Designing a minibinder against a bacterial DUF5615 protein

The surface that the binder covers on this bacterial DUF5615 domain-containing protein is a patch of leucines and phenylalanines, spread over helices and loops and bordered by charged side chains. The binder has 64 residues and meets the patch with two helices.

Target sequence: MKIFLDENLPRKLVRMLRAEGHDVESVYTLRLQGLANGKLYEFAKESFDLCFTRDSGFANAARGATTSTRLTLLRVTLLQKPQDEFVLDFITAFRKTDWGKFGNGDDWP

Starting binder sequence: SKAEQLEEVRHTRNKLRIVENFIGIAERMVAEEGSAFGAEMLPKFQEAQRELKRALARKKARAQ

Structure prediction before any mutation:
Amino acid sequence: MKIFLDENLPRKLVRMLRAEGHDVESVYTLRLQGLANGKLYEFAKESFDLCFTRDSGFANAARGATTSTRLTLLRVTLLQKPQDEFVLDFITAFRKTDWGKFGNGDDWP
Amino acid sequence: SKAEQLEEVRHTRNKLRIVENFIGIAERMVAEEGSAFGAEMLPKFQEAQRELKRALARKKARAQ
Repeated sequence: MKIFLDENLPRKLVRMLRAEGHDVESVYTLRLQGLANGKLYEFAKESFDLCFTRDSGFANAARGATTSTRLTLLRVTLLQKPQDEFVLDFITAFRKTDWGKFGNGDDWP
Repeated sequence: SKAEQLEEVRHTRNKLRIVENFIGIAERMVAEEGSAFGAEMLPKFQEAQRELKRALARKKARAQ
């Protein structure tokens, strides 16, 4: 899958998800850090299949955009923890997810 | 290693392709709709493109 990670997610997820065989970029890898939340949604929806964010405003914008897009944007609801524990929780949940069950703007997992 | 350097080149090319797609979208928003948002975003994407082009050139040289 083509996956986009929002600024609020740990940078090491890019490497870890690439090791799982996905095409992964983030706000940091594209050199686009510091933009206000949600500004990249209109641009990301043509280049990615899946986007993860912690930002409810970003997810709300996705739900409000009722157009035909193939991008599924998900709000990450995993508990806040030290980075290494959070990343392990993320990868664990990612591996067991049935992606067909999620709609744009849904909470994940 | 050589394999790791080639992988970095590949990733940088992919990033550049994505950013160039973002530029195209912003340009169409401005040209077709007069979008102030597209006009705001375009120079940000162009700066990212310049940085990625420089990074790509350096990584290609190292991978030789």

On the target, the hydrophobic patch includes L30, L32, L35, L40, F43 and F48. Around it lie R18, E25, R31, K39, E46 and S47. Every structure and binding outcome here is computed, and none has been measured. Each candidate makes one edit to the reference, which is the best design so far and is initially the starting binder. Edits always name binder positions.

1. The binder is changed by I18V, which trims a methyl group from a first-helix isoleucine lying against target L30 and F48. What is predicted to follow for binding is no net effect. Valine reaches both of the same residues. Elsewhere, binder R28 gains a salt bridge to target E46, while binder K15 loses touch with target E25. The extra methyl seems dispensable, but with no gain the reference stays as it is.

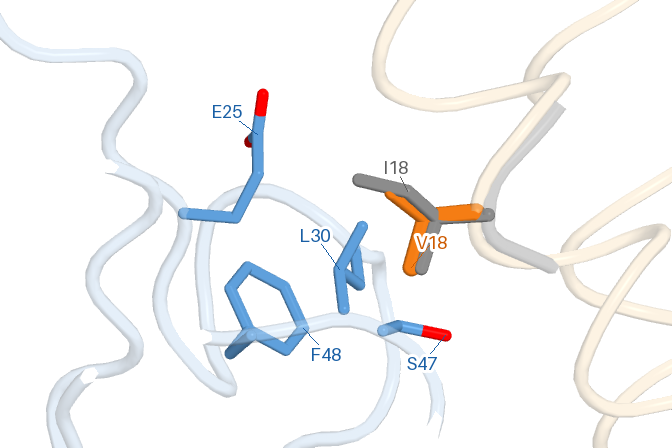
The I18V edit beside target E25, L30, S47 and F48, with the old side chain in gray, the new one in orange and target residues in blue. Throughout, dashed lines are the polar contacts of just the one model drawn; the text counts only contacts that most of the models share.

2. Consider A48K, in the second helix, where the alanine sits against target R31 and L32. Relative to the reference, the predicted affinity is lowered. The lysine touches target L30 instead and brings its positive charge close to R31. New salt bridges form elsewhere, but the one between binder E40 and target K39 is lost, as are hydrophobic contacts from binder V19 and F22. A long side chain probably fits poorly here, and charge repulsion may add to the cost. Alanine stays.

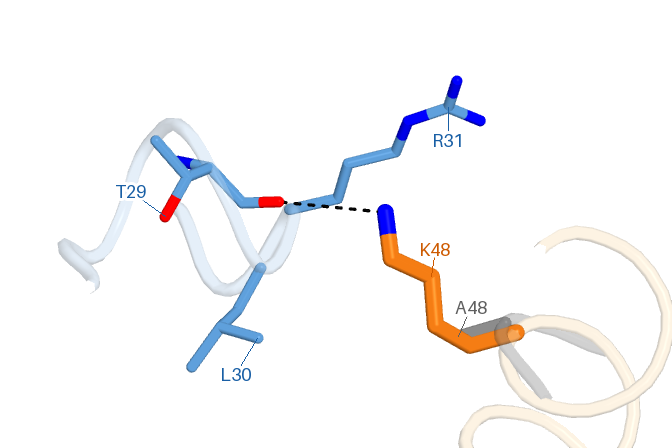
A48K near target T29, L30 and R31, with the old binder superimposed on the new pose.

3. F45W enlarges a second-helix ring that rests on target L32, L40 and F43. Engineered into the reference, it is predicted to loosen binding. Tryptophan retains L32 and F43 but misses L40, and the whole binder shifts. Some contacts form in the new position, but binder V19, F22 and A26 each lose a hydrophobic partner. The likely reading is that the indole cannot settle where the phenyl ring does, so the edit is dropped.

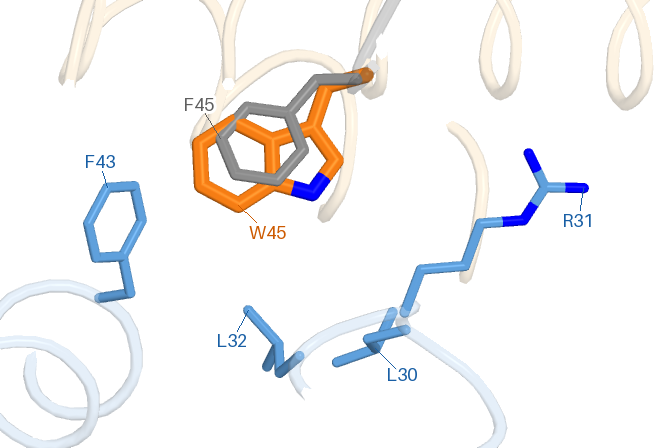
F45W with target L30, R31, L32 and F43, the old binder overlaid on the new pose.

4. The binder is changed by I18L, which swaps the isoleucine on target L30 and F48 for its isomer. The predicted consequence is impaired binding. The candidate cannot be placed reliably on the target, so there are no new contacts to interpret. Since valine is tolerated, shape may matter more than size: isoleucine and valine branch at the beta carbon, whereas leucine branches one carbon farther out. The reference keeps isoleucine.

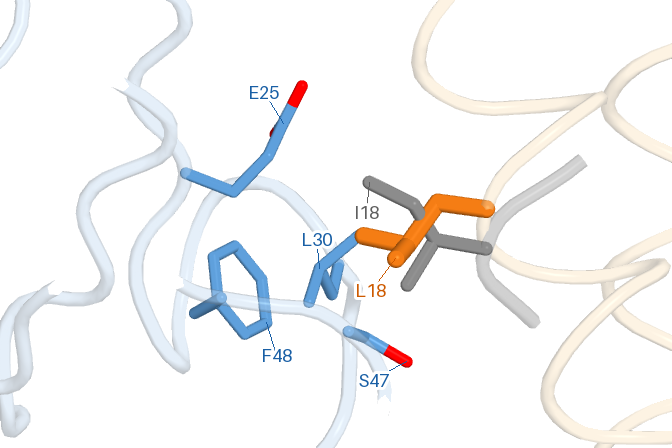
I18L alongside target E25, L30, S47 and F48.

5. Consider F22L. This first-helix phenylalanine lies in the middle of the interface, touching target L30, L32, F43 and A44. The predicted affinity falls far below that of the reference, and no dependable binding geometry emerges. Leucine is hydrophobic too, but it is smaller and has no flat aromatic face, so it probably leaves this part of the patch underfilled. The edit is set aside.

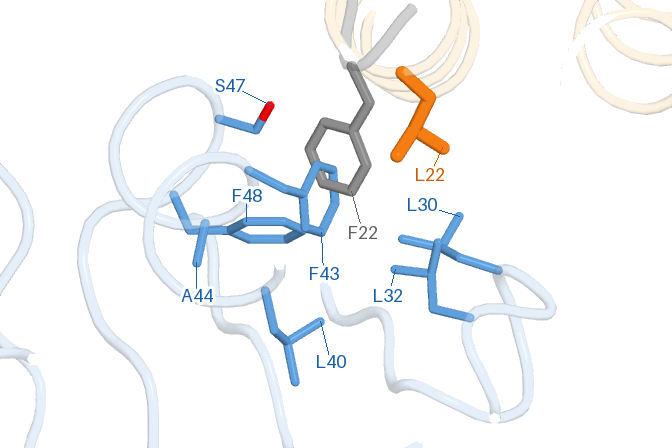
F22L among target L30, L32, L40, F43, A44, S47 and F48.

6. K44A shortens a second-helix lysine that leans on target L35. Built into the reference, it tightens predicted binding. Alanine still touches L35, and the contacts alone do not explain the gain. Possibly a small, helix-favoring residue supplies the same packing without holding a flexible, charged chain beside a leucine. The K44A design becomes the reference.

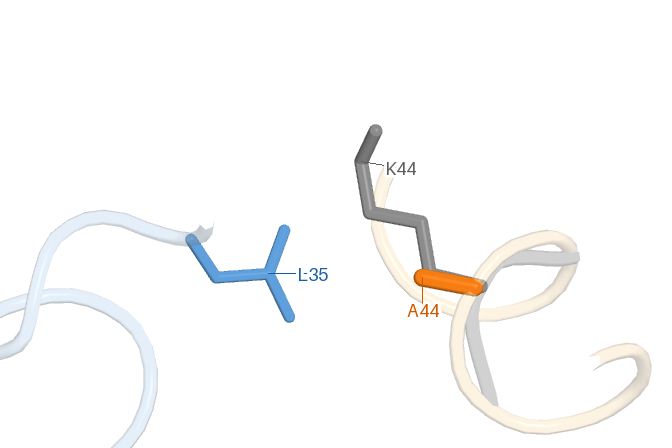
K44A next to target L35.

7. The binder is changed by E40I, replacing a second-helix glutamate that forms a salt bridge with target K39. What follows in the prediction is an impairment of binding. Isoleucine finds no lasting partner on the target. A charge pair has apparently been given up with no hydrophobic packing in return, which suggests that this edge of the site suits an acidic residue. Glutamate is retained.

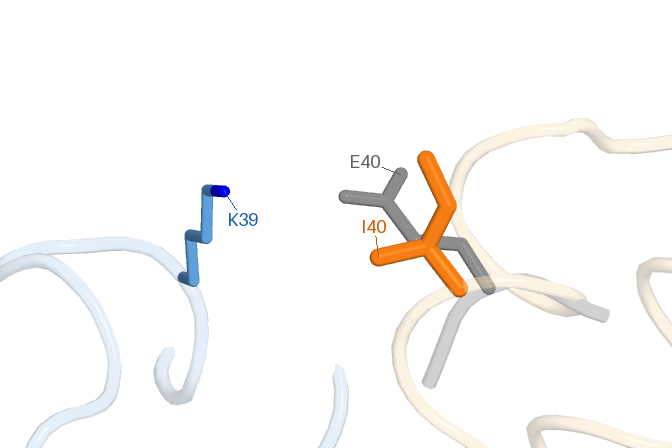
E40I opposite target K39.

8. Consider F22W, a larger ring in place of the phenylalanine on target L30, L32, F43 and A44. Relative to the reference, the computed affinity is raised. Tryptophan keeps all of those partners and extends to target F4, S47 and F48. It also makes hydrogen bonds to S47 and the backbone of F43, using an indole NH that phenylalanine lacks. Binder F37 additionally meets target E42. Taken with the leucine result, this suggests a roomy hydrophobic pocket that rewards being filled and offers polar partners as well. The reference is now F22W/K44A.

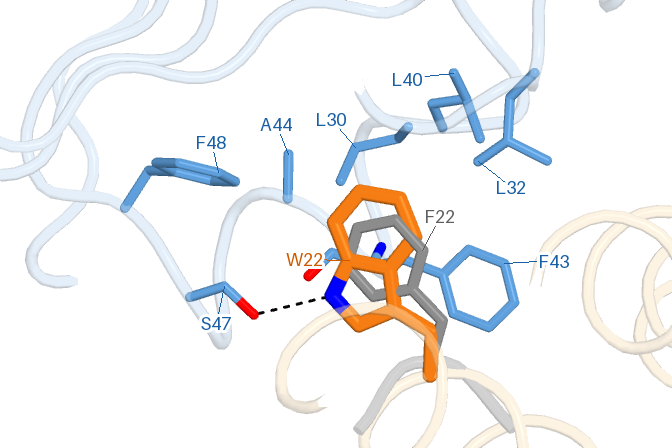
F22W surrounded by target L30, L32, L40, F43, A44, S47 and F48.

9. F45Y adds a hydroxyl to the ring that contacts target L32, L40 and F43. Introduced into the reference, it is predicted to loosen binding severely, and the bound arrangement becomes uncertain. The hydroxyl may point into a nonpolar space, where it would need extra room and shed water without finding a hydrogen-bond partner. As with tryptophan, the site appears intolerant of a longer or more polar ring. Phenylalanine remains.

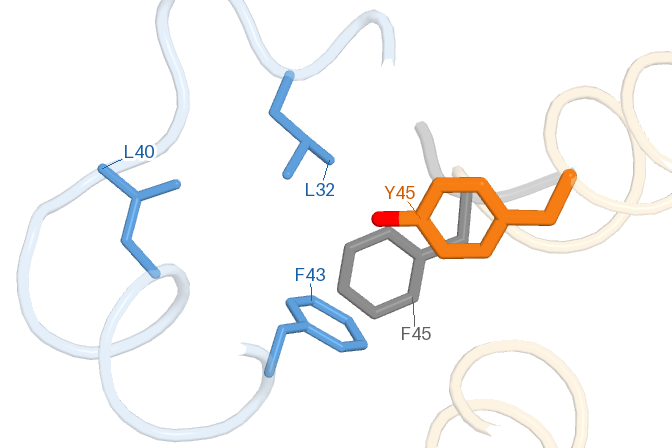
F45Y facing target L32, L40 and F43.

10. The binder is changed by A48M, putting a long, uncharged side chain where alanine meets target R31 and L32. The predicted result is a large impairment. Like lysine before it, methionine gives up both partners and touches target L30. Binder I18 and V19 lose L30, and binder K15 loses target T29, although binder R10 gains a salt bridge to target D23. Because a neutral chain also fares badly, bulk is a better shared explanation than charge. Alanine is kept.

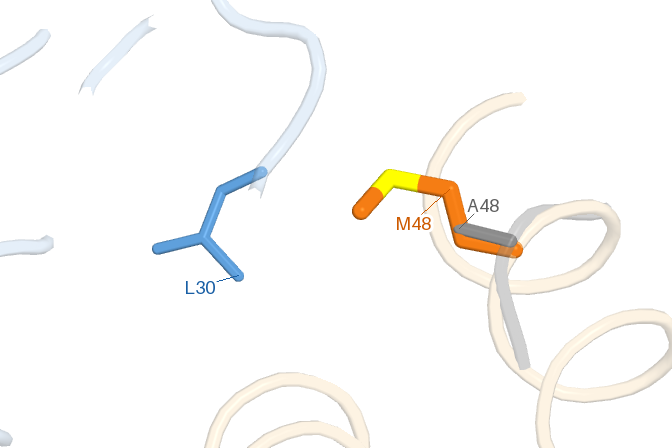
A48M by target L30, with the old binder superimposed on the new pose.

11. Consider L52E, farther along the second helix, where leucine lies against target R31. Predicted affinity is neither appreciably raised nor lowered. Glutamate keeps that contact and adds a salt bridge to R31, and binder R10 pairs with target D23. However, binder V19 loses target L30 and binder A48 loses target L32. The gains and losses may cancel, and another acid may offer little when binder E51 already pairs with R31. The reference is unchanged.

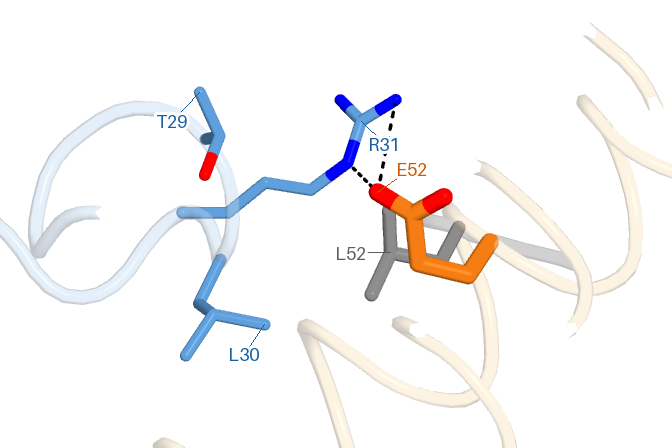
L52E near target T29, L30 and R31.

12. A26W places a bulky ring at a first-helix alanine that touches target F43. Engineered into the reference, it greatly loosens predicted binding, leaving no trustworthy model of the complex. An alanine already in contact with F43 implies a narrow gap, so tryptophan probably collides with the target or with neighboring binder residues. The edit is not carried forward.

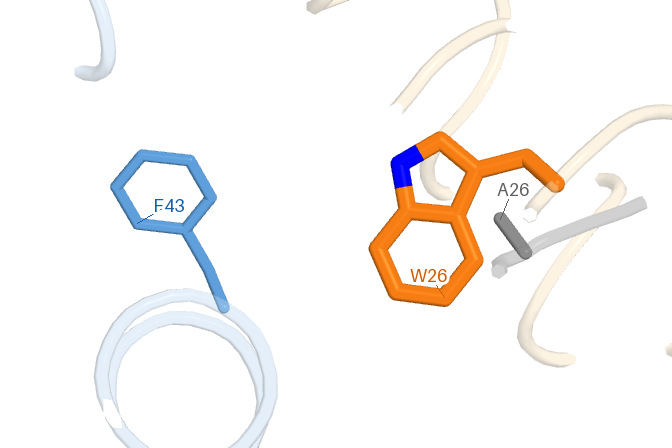
A26W beside target F43.

13. The binder is changed by F45A, which removes the ring from its place against target L32, L40 and F43. A large loss of binding is predicted, and the binder's position on the target is poorly defined. A methyl group presumably leaves a cavity and forfeits much of the hydrophobic packing. With smaller, larger and more polar replacements all disfavored, the site seems closely matched to phenylalanine, which stays.

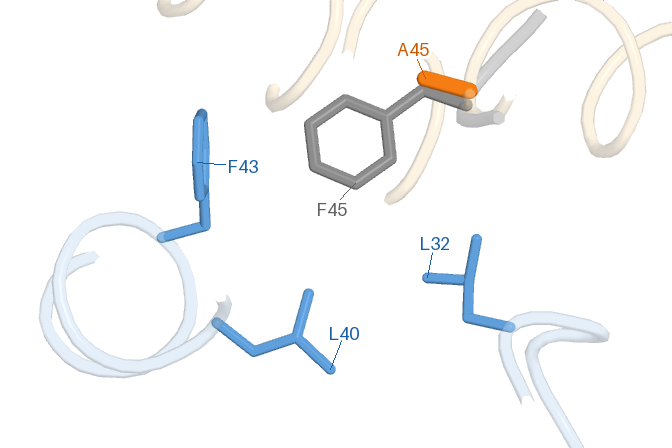
F45A with target L32, L40 and F43, the variant overlaid on the earlier design's pose.

14. Consider K15S, in the first helix, where the lysine stretches across target E25, T29 and L30. Relative to the reference, the modelled affinity is raised. Serine gives up that packing and forms a hydrogen bond to E25, which binder I18 now touches too. The lysine makes no salt bridge with E25 despite their opposite charges, so a short, well-placed hydroxyl may simply be the better partner and may let the helix settle more closely. The reference becomes K15S/F22W/K44A.

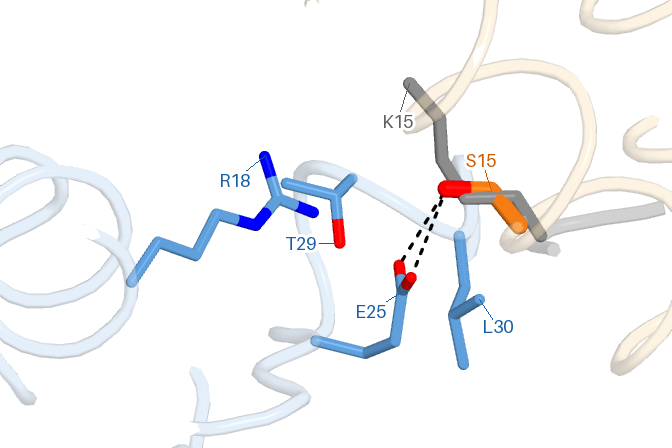
K15S near target R18, E25, T29 and L30.

15. A44T replaces the binder alanine introduced earlier, which touches target L35. Built into the reference, it preserves predicted binding. Threonine holds the same contact, and binder M41 also reaches L35. The position seems to accept either compact, uncharged residue, consistent with lysine's length or charge having been the drawback. With no clear advantage for threonine, alanine remains.

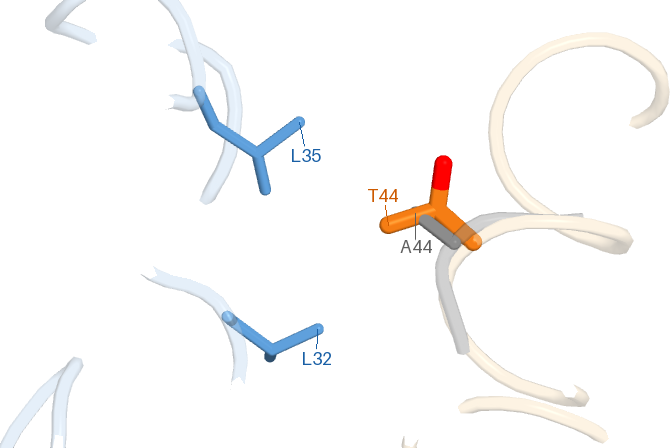
A44T alongside target L32 and L35.

16. The binder is changed by I18T, at the isoleucine that now contacts target E25, L30 and F48. No net effect on binding is predicted. Threonine keeps L30 and F48 but not E25. Binder S15 gains a backbone hydrogen bond to target E25, and binder N21 bonds to target S47, while binder W22 loses its packing against S47. Threonine is beta-branched like valine and isoleucine, which supports the idea that shape counts for more than hydrophobicity here. The reference stands.

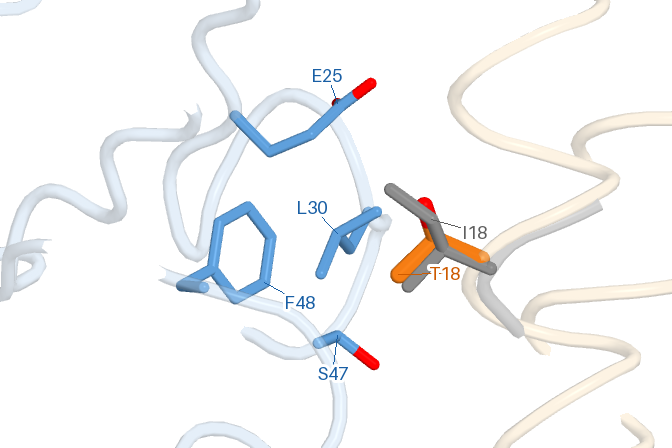
I18T with target E25, L30, S47 and F48.

The best design overall is K15S/F22W/K44A, from candidate 14. It is predicted to bind far better than the starting binder, and its interface is modelled with confidence.

Final binder sequence: SKAEQLEEVRHTRNSLRIVENWIGIAERMVAEEGSAFGAEMLPAFQEAQRELKRALARKKARAQ

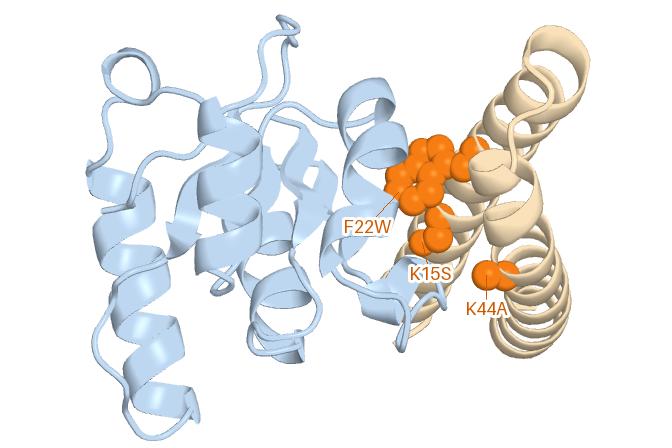
The final complex, with the target in pale blue, the binder in pale orange and the side chains changed by K15S/F22W/K44A as orange spheres.

What the predictions favor on this target is a pair of aromatic anchors at binder positions 22 and 45. Position 22 does best with tryptophan, which spans the pocket around target L30, L32, F43 and F48 and hydrogen bonds to S47 and the F43 backbone. Position 45 wants phenylalanine against target L32, L40 and F43. Around these anchors, the predictions prefer alanine at binder positions 26 and 48, alanine or threonine at 44, and a beta-branched residue at 18. At the edges, they favor serine at 15 for target E25 and glutamate at 40 for target K39, while leucine and glutamate serve about equally at 52. They argue against shrinking either anchor, enlarging the ring at 45 or adding a hydroxyl to it, placing leucine at 18, trading the salt bridge at 40 for a hydrophobic residue, and crowding positions 26 and 48.